# Substitutions in a minibinder against a Gfo/Idh/MocA-like oxidoreductase

How does a small protein grip a surface crowded with positive charge? This site, on a Gfo/Idh/MocA-like oxidoreductase N-terminal domain-containing protein from Mycobacteriales, mixes flexible arginines and lysines with a few hydrophobic side chains and a polar loop, whose groups need new partners wherever a binder displaces water.

Target: MTARRRPRAIVVGATFGAIYAEALAAPNSPVELVGLVSTGSAASAELADRLGVPLHTRLDSLPSTDIAFVVVRSGVVGGEGVQISEQLLARGIHVMQEQPVHADEILSLLRVAKKNAVLYGVNDFYSRVAPVRQFIRAAKTLDKQSPIRYVHGRSAIHVAYPLFIILSKVVGPLTPARITVPHPTDSGPFVAGRLVLGDVTVDLLIQNELCASDPDSQLRLLHAITVGSDAGELVLAHTHGSTRWHRRPRAEAAVPVDSAAPIAELVGTAFEPTAAEVRNKLWPEAIRCAAKDFVESIDRSRSPMSQRFVRAARLWSDFTSALGPAQPIERETPILLSAADLTNDTDSQGTFSDNSGQIEAVNSSHNG

Starting binder, 72 residues: MDESLVRLLEDYKSGGQAYDLFKEARRKFGDDLDKAAEYVIEEAPLDELINEKEFKKIVKKILKETKKKFLK

This is the structural model for those sequences.
């Protein structure tokens, strides 16, 4: 539905915030981008110029603004993202803040928003990318017909917050909750942990490693999620990938097999995006989706935050605390392999025989 | 008794977000008041985390009363 006048918006932060600014400057944006706020780097100045909006280095001289998207880690203009969000809410500006935001911080900012008659929301980002939206819809449909009883999940620590938000959308009860991390000091790259959420068992493998000089490097994945019920398993093997339905195996002697039924079946739209398509299409569309939902919340005077969201944020912080601190690792150049490389006959390519059966392990880091 | 519950009820009476939430819970779950109450509790836009058992009892009572309100 077309709106006559779009709300006026700023983006605070220019690193990951550059993606927000680009998405919100597009012609199909639900908002009119009217400014950027950053520390004033050359990169942020070039971005502001390219998008045709002012660059601000302080909050005290902003244009007339309806909505602020706060996309910062720390040290940007007057403090951290929570402090910036608080200041903007106090000025009567609606705020959507990029994840992660701790449960107590969310609750505090909701009180500030209420006091100032504006809304506050958190964008967990990945639950709104098209492949994940498809997975969530399919999981909810499954749960209605055959209750989800268990979840298996994998994530890098950097993006574990969205994993918990996605979990909250596919698991019924989030309470009572019990968290167990039996071996938090196991050497990497993954640490195992379990949550029991009501009657649902959730088993997680988290890459709990951090490269201090480049925190976004060296990730082995973003997300992989399987939900299971008595009817089968619904599988999302990659955040930006396809959803597949895996039927339960059957013994032929016990039950006649429907030989025409697929063993593992694509659900909905196939996704095999390139990294460029993720960055230039899927992510901007997810941001515009979040912005559209927020504008609708504002129009209806309905808070976008719920008990479920806040409980999920609490579970995230409790689980990551149980994991313990991330293991420091060094930046390494990845080995780059393609799917085609994995189907080649290495014997025909002169594979070195004295390391027979010890072919160099795939340890590449890609997709980001 | 609980301030969060009082605020939720005031928002319900004023036709705000809580009113829409109670109405949606009845639409989704009908006379399954346990599930309807759980929905209201989980989706409530409150500025503190609540105790579900105590809240649920009171929310169920109100949901029971909304049957008359939505049957006109």
């Amino acid at each position: 539905m077309t709106a006559r006048r779009r709300p006026r918006a700023i983006v605070v932060g220019a690193t990951f915030g550059a993606i927000y600014a680009e998405a919100l400057a597009a012609p199909n944006s639900p908002v009119e981008l009217v400014g950027l706020v950053s520390t004033g780097s050359a990169a942020s100045a070039e971005l502001a110029d390219r998008l045709g909006v002012p660059l601000h280095t302080r909050l005290d001289s902003l244009p007339s603004t309806d909505i602020a998207f706060v996309v910062v880690r720390s040290g940007v203009v007057g403090g951290e993202g929570v402090q910036i969000s608080e200041q903007l809410l106090a000025r009567g500006i609606h705020v959507m803040q990029e994840q992660p935001v701790h449960a107590d911080e969310i609750l505090s900012l909701l009180r500030v928003a209420k006091k100032n008659a504006v809304l506050y929301g958190v964008n967990d980002f990945y639950s709104r990318v098209a492949p994940v939206r498809q997975f969530i819809r399919a999981a909810k449909t499954l749960d209605k017909q055959s209750p989800i009883r268990y979840v298996h999940g994998r994530s890098a620590i950097h993006v574990a917050y969205p994993l918990f938000i996605i979990l909250s959308k596919v698991v019924g009860p989030l309470t009572p909750a019990r968290i167990t991390v039996p071996h938090p000091t196991d050497s990497g790259p993954f640490v195992a942990g379990r949550l029991v959420l009501g009657d649902v068992t959730v088993d997680l493998l988290i890459q709990n490693e951090l490269c201090a000089s480049d925190p976004d490097s060296q990730l082995r994945l973003l997300h992989a999620i399987t939900v299971g019920s008595d009817a089968g398993e619904l599988v999302l093997a990659h955040t930006h990938g396809s959803t597949r339905w895996h039927r339960r195996p059957r013994a032929e002697a016990a039950v006649p097999v429907d030989s025409a039924a697929p063993i593992a079946e694509l659900v909905g739209t196939a996704f095999e995006p390139t990294a460029a398509e993720v960055r230039n299409k899927l992510w901007p569309e997810a941001i515009r989706c979040a912005a559209k939902d927020f504008v609708e919340s504002i129009d209806r005077s309905r808070s976008p935050m719920s008990q479920r969201f806040v409980r999920a944020a609490r579970l995230w912080s409790d689980f990551t605390s149980a994991l313990g601190p991330a293991q420091p690792i060094e930046r390494e150049t990845p080995i780059l392999l393609s799917a085609a490389d994995l189907t080649n006959d290495t014997d025909s390519q002169g594979t070195f025989s004295d390391n027979s059966g010890q072919i160099e392990a795939v340890n590449s880091s890609h997709n980001g | 008794m609980d301030e969060s519950l009082v605020r939720l009820l005031e928002d319900y009476k004023s036709g705000g977000q809580a009113y829409d939430l109670f109405k949606e819970a009845r639409r989704k779950f009908g006379d399954d008041l346990d599930k309807a109450a759980e929905y209201v509790i989980e989706e409530a836009p409150l500025d503190e985390l609540i105790n579900e058992k105590e809240f649920k009892k009171i929310v169920k009572k109100i949901l029971k009363e909304t049957k008359k309100k939505f049957l006109k």

Nothing here is measured in a lab: the structures and every verdict are computer predictions.

The starting design is the current lead at the outset. Its third helix and the following loop hydrogen-bond through their backbone to target R111, Q307, R308 and R311. All substitutions are in the binder.

## Mutant 1: D47A, L49I

Q: What follows from D47A and L49I, both in that loop?

A: Predicted affinity is far lower. D47 lies against target R111 and L49 against target V310 and R311, whereas the mutant cannot be placed reliably. Losing an acid near arginine or moving leucine's branch point could be responsible.

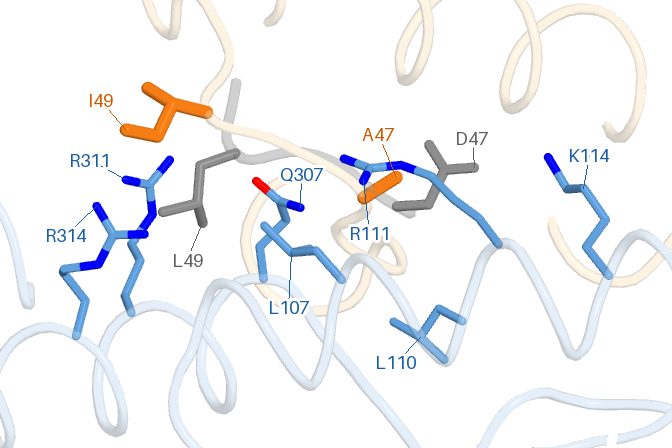
L49I and D47A overlaid on the lead's pose, with old side chains gray, new ones orange and target residues, including R111 and R311, blue. Each close-up shows one of several predicted models, with close polar atoms joined by dashes; the text follows the consensus of the predictions, so the two can differ.

## Mutant 2: I41W, A44S

Q: How does the binder fare with I41W in helix 3 and A44S in the loop?

A: It is a much poorer predicted binder. I41 grazes target Q307, and A44 shares a backbone hydrogen bond with that residue. No dependable pose remains. Serine could keep the bond, so bulk or altered loop shape may be involved.

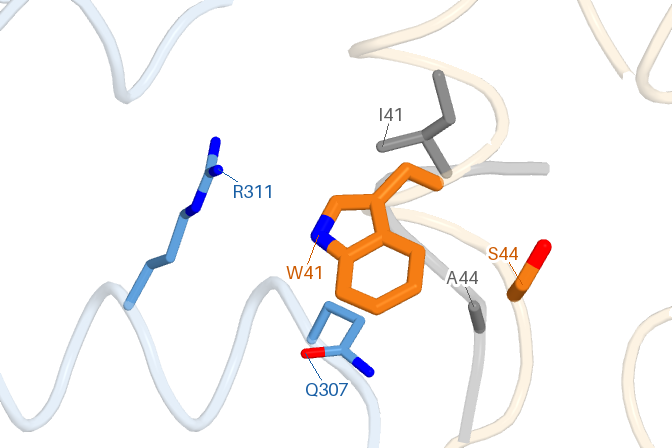
A44S and I41W beside target Q307 and R311.

## Mutant 3: D20A, L46P, D47S

Q: What does D20A in helix 2 do alongside the loop substitutions L46P and D47S?

A: The predicted effect is strongly negative. The binder shifts: P46 meets target L110, M305, S306 and V310 in place of Q307, while S47 loses aspartate's contact with target R111. Binder Q17 releases target S303, and A20 loses a faint contact with target R302. The new packing apparently cannot compensate.

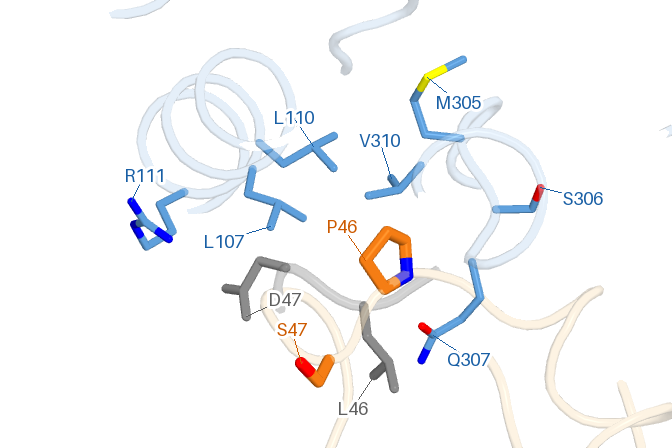
L46P and D47S near target L110, R111, Q307 and V310.

## Mutant 4: E42D, D47A, E48W

Q: What happens when E42D in helix 3 joins D47A and E48W in the loop?

A: The set is predicted to destabilize the complex greatly. In the current lead, these positions make backbone hydrogen bonds to target Q307, R308 and R111; the mutant's placement is uncertain. Removing two acids and shortening another may weaken attraction to this basic surface.

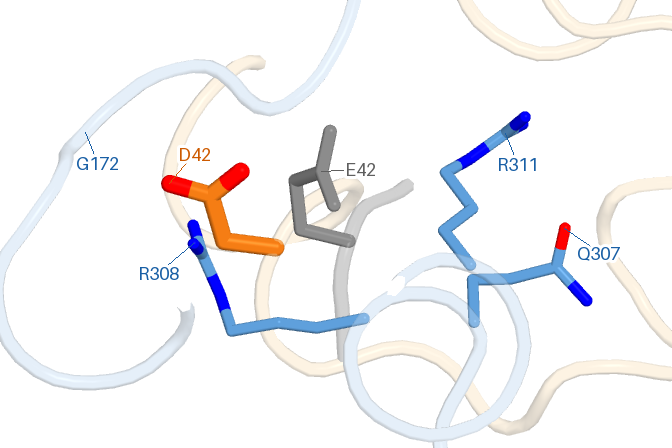
E42D overlaid on the lead's pose, near target Q307, R308 and R311.

## Mutant 5: E42R, D47F, E48L

Q: And if the same positions receive E42R, D47F and E48L?

A: Predicted affinity is again far lower, with no trustworthy pose. Arginine replaces a glutamate that rests against target R308, so repulsion is plausible, although two loop acids disappear as well.

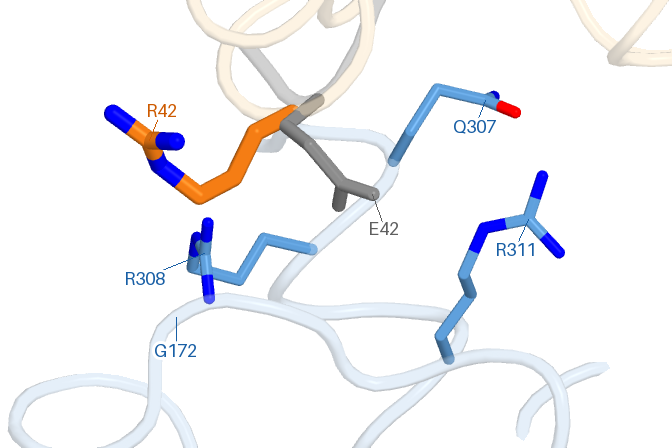
E42R overlaid on the lead's pose, near target Q307, R308 and R311.

## Mutant 6: E43Q, A44N, E48Q

Q: What comes of adding amides to helix 3 and the loop through E43Q, A44N and E48Q?

A: This is a far poorer predicted binder. E43 skims target S306 and R308, while the A44 and E48 backbones bond to target Q307. The mutant finds no clear position, perhaps because amides preserve hydrogen bonding but not charge.

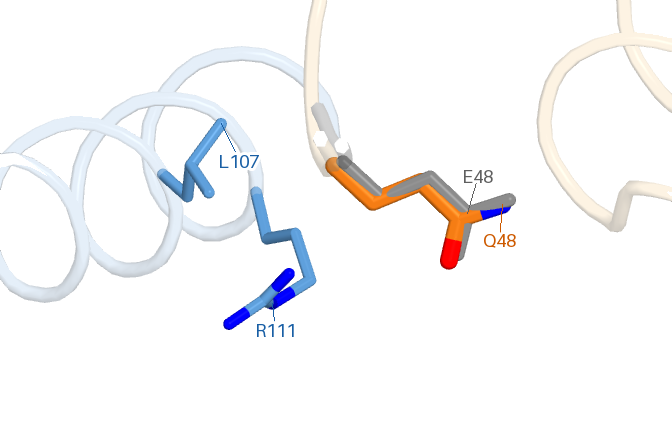
E48Q with target L107 and R111.

## Mutant 7: Q17Y, D20Y, L49W

Q: What is the effect of aromatic rings from Q17Y and D20Y in helix 2 and L49W in the loop?

A: The predicted effect is large and negative. Q17 bonds to the backbone of target S303, D20 brushes target R302, and L49 sits against target V310 and R311. The rings may not fit, but there is no reliable mutant pose to check.

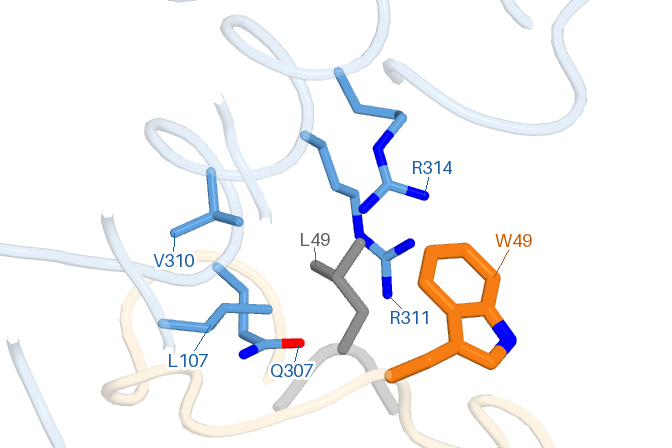
L49W overlaid on the lead's pose, near target L107, V310 and R311.

## Mutant 8: D20E, L46M, E52M

Q: How do D20E in helix 2, L46M in the loop and E52M in helix 4 compare with the current lead?

A: They give much lower predicted affinity and an unresolved pose. E52 hydrogen-bonds to target T175 and forms a salt bridge with target R311, which methionine cannot reproduce. The other substitutions, beside target R302 and Q307, may contribute too.

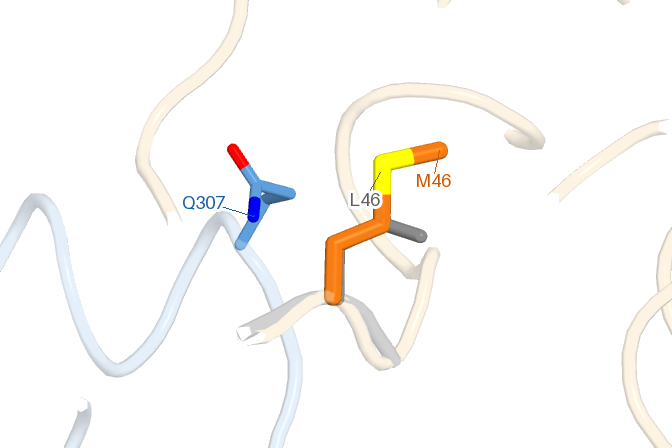
L46M beside target Q307.

## Mutant 9: E42L, D47Y

Q: What results from E42L in helix 3 with D47Y in the loop?

A: Predicted affinity is higher, and this mutant becomes the current lead. The pose shifts. L42 keeps the backbone bond to target R308, loses the one to Q307, and lies against R308 and R311, whose hydrocarbon stems can suit leucine. Position 47 leaves target R111 for R302 and S303, bonding to the latter's backbone. Binder R7 and Q17 gain hydrogen bonds to target S301 and R302, respectively. Neither substitution can be credited alone, but removing two acids is evidently not always costly.

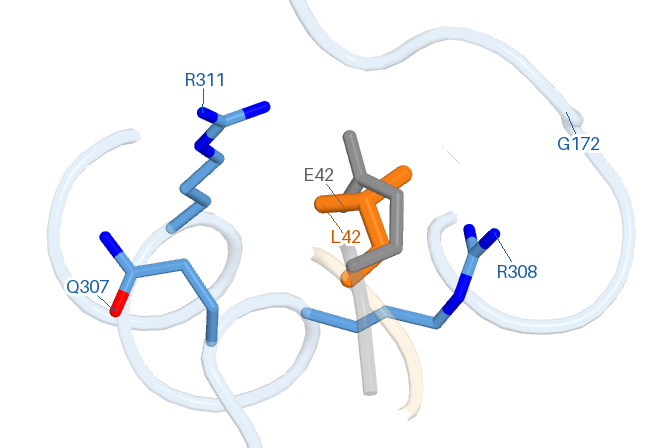
E42L with target Q307, R308 and R311.

## Mutant 10: E38N, E43R

Q: Starting from this lead, what do E38N and E43R in helix 3 do?

A: They are predicted to destabilize the complex. E38 and E43 form salt bridges with target R311 and R308, respectively. N38 makes no lasting contact, and R43 sets a positive charge beside target R308, so poorer charge matching is the likely cause.

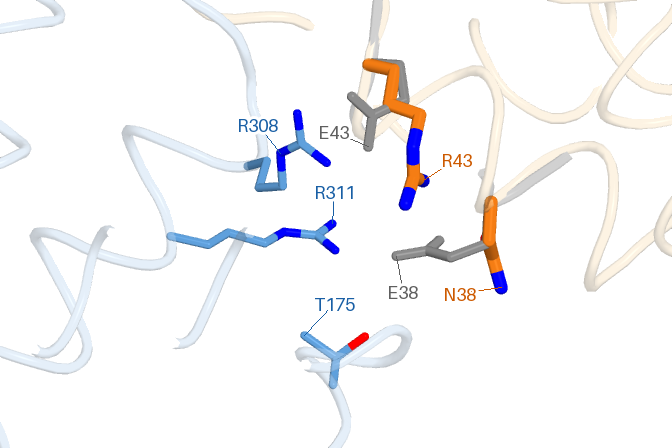
E43R and E38N near target T175, R308 and R311.

## Mutant 11: F29Y, E43D, L49P

Q: What about F29Y in helix 2, E43D in helix 3 and L49P in the loop?

A: The predicted effect is positive, and all three carry forward into the current lead. D43 keeps the salt bridge to target R308. Where L49 only grazes target L107, P49 nestles against L107 and R111, and its ring may stiffen the loop. Position 29 still makes no lasting target contact. Binder K28 gains a salt bridge to target D143, and binder L42 a backbone bond to target Q307. The individual contributions are unknown.

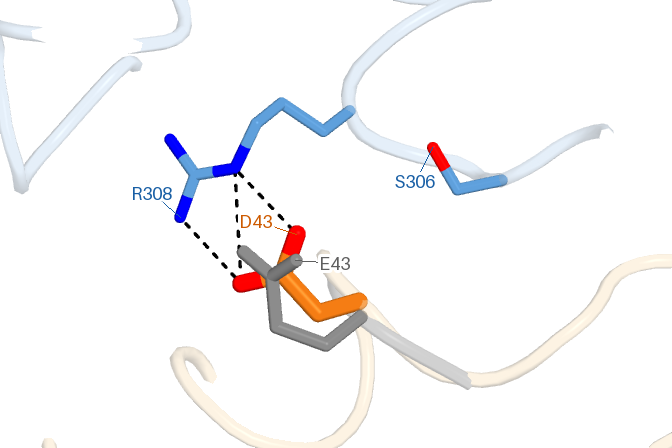
E43D beside target S306 and R308.

## Mutant 12: E38K, L42E, L46E

Q: How does the design respond to E38K and L42E in helix 3 plus L46E in the loop?

A: It becomes a far poorer predicted binder, lacking a credible pose. E38K reverses a charge paired with target R311, and L46E puts a carboxylate where leucine touches target L110. Both seem harder to accommodate than E42 beside the target's arginines.

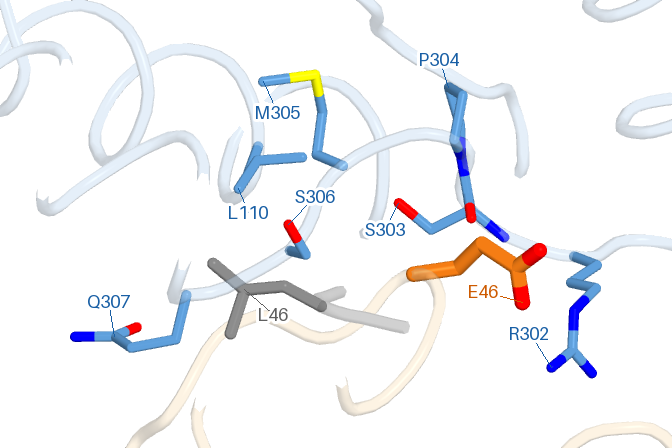
L46E overlaid on the lead's pose, near target L110, S303, M305 and S306.

## Mutant 13: L46W, I50H

Q: What do the loop substitutions L46W and I50H bring?

A: Predicted affinity falls sharply. W46 keeps leucine's contact with target L110 and extends to L107 and V310, while H50 loses a marginal contact with target Q307. Elsewhere, binder E3 lets go of target K114, and binder Q17 no longer rests against target R302. The larger ring may gain local contact at the expense of overall fit.

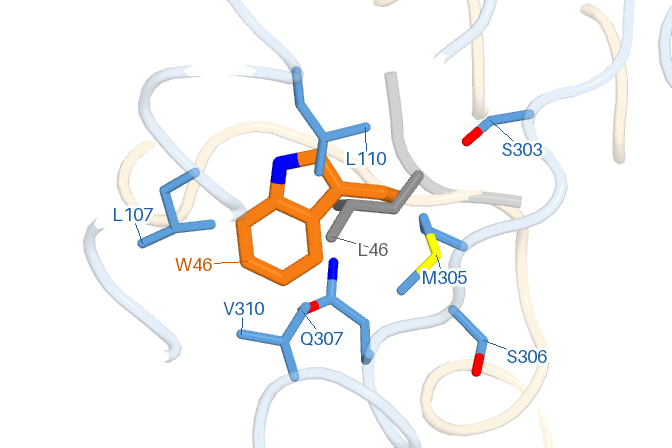
L46W among target L107, L110, M305, Q307 and V310.

## Mutant 14: L42E, D43N

Q: What happens with L42E and D43N, neighbors in helix 3?

A: Predicted affinity is essentially unchanged, and the current lead stays. N43 gives up the salt bridge to target R308, but E42 forms bridges to target R308 and R311 while losing the backbone bond to Q307. Gains and losses plausibly cancel.

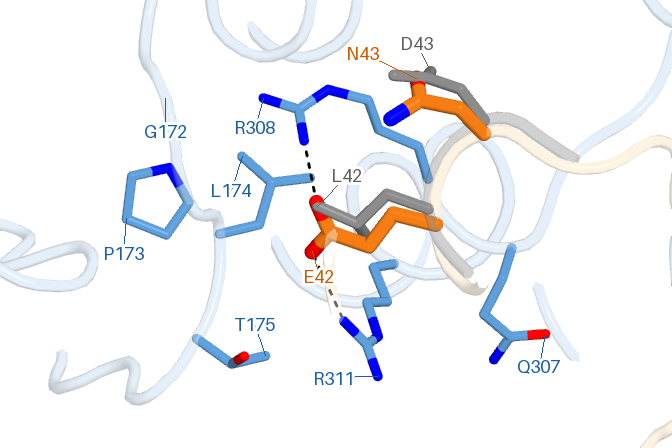
L42E and D43N near target Q307, R308 and R311.

## Mutant 15: Y39D, P45N

Q: How do Y39D in helix 3 and P45N in the loop affect the complex?

A: They are predicted to destabilize it severely. P45 rests against target R302, whereas N45 hydrogen-bonds to target K114 in a different pose. Position 39 has no persistent target contact in either design, so the pair may act partly through the binder's own shape.

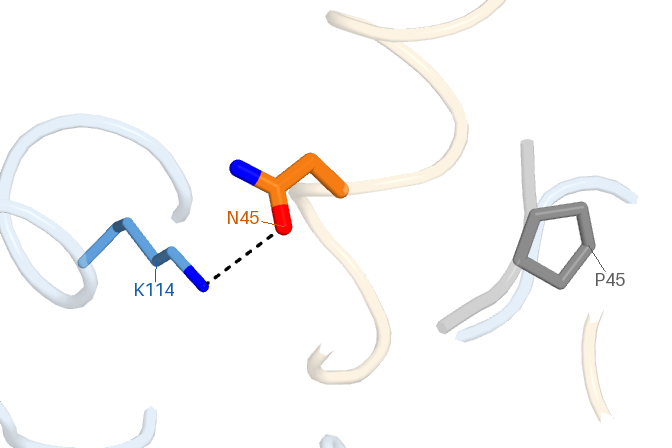
P45N beside target K114, with the old binder overlaid on the new pose.

## What this target wants from a binder

The best design is mutant 11, a far better predicted binder than the start, with a confidently modelled interface. It carries F29Y, E42L, E43D, D47Y and L49P.

Final binder: MDESLVRLLEDYKSGGQAYDLFKEARRKYGDDLDKAAEYVILDAPLYEPINEKEFKKIVKKILKETKKKFLK

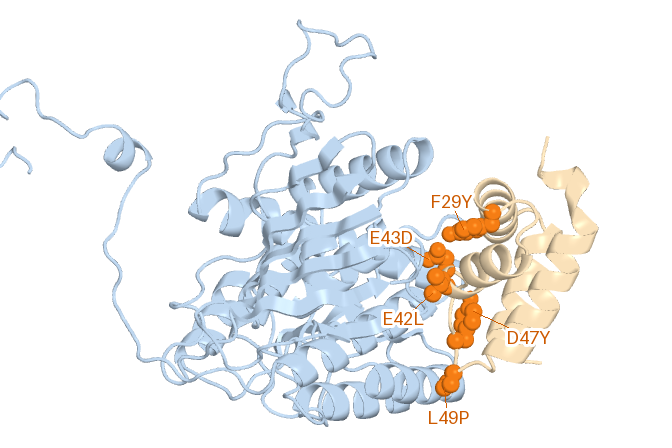
The final complex, with the target pale blue, the binder pale orange and side chains that differ from the start as orange spheres.

The predictions favor acids placed to meet particular basic residues: binder E3 and E48 at target K114, D11 at target R302, D43 at target R308, and E38 and E52 at target R311. Binder position 42 supplies backbone bonds and accepts leucine, or glutamate when paired with N43.

In the binder's loop, they favor a medium-sized hydrophobic residue, L46, against target L110, and an aromatic that can hydrogen-bond, Y47, along target S301 to S303. Prolines flank them, P45 at target R302 and P49 at target L107 and R111. Binder R7 and Q17 add hydrogen bonds to the target's loop.

They disfavor sets that put positive charge at binder positions 38, 42 or 43, or that replace P45, L46 or E52. Because every mutant combines substitutions, these single-position preferences remain inferences.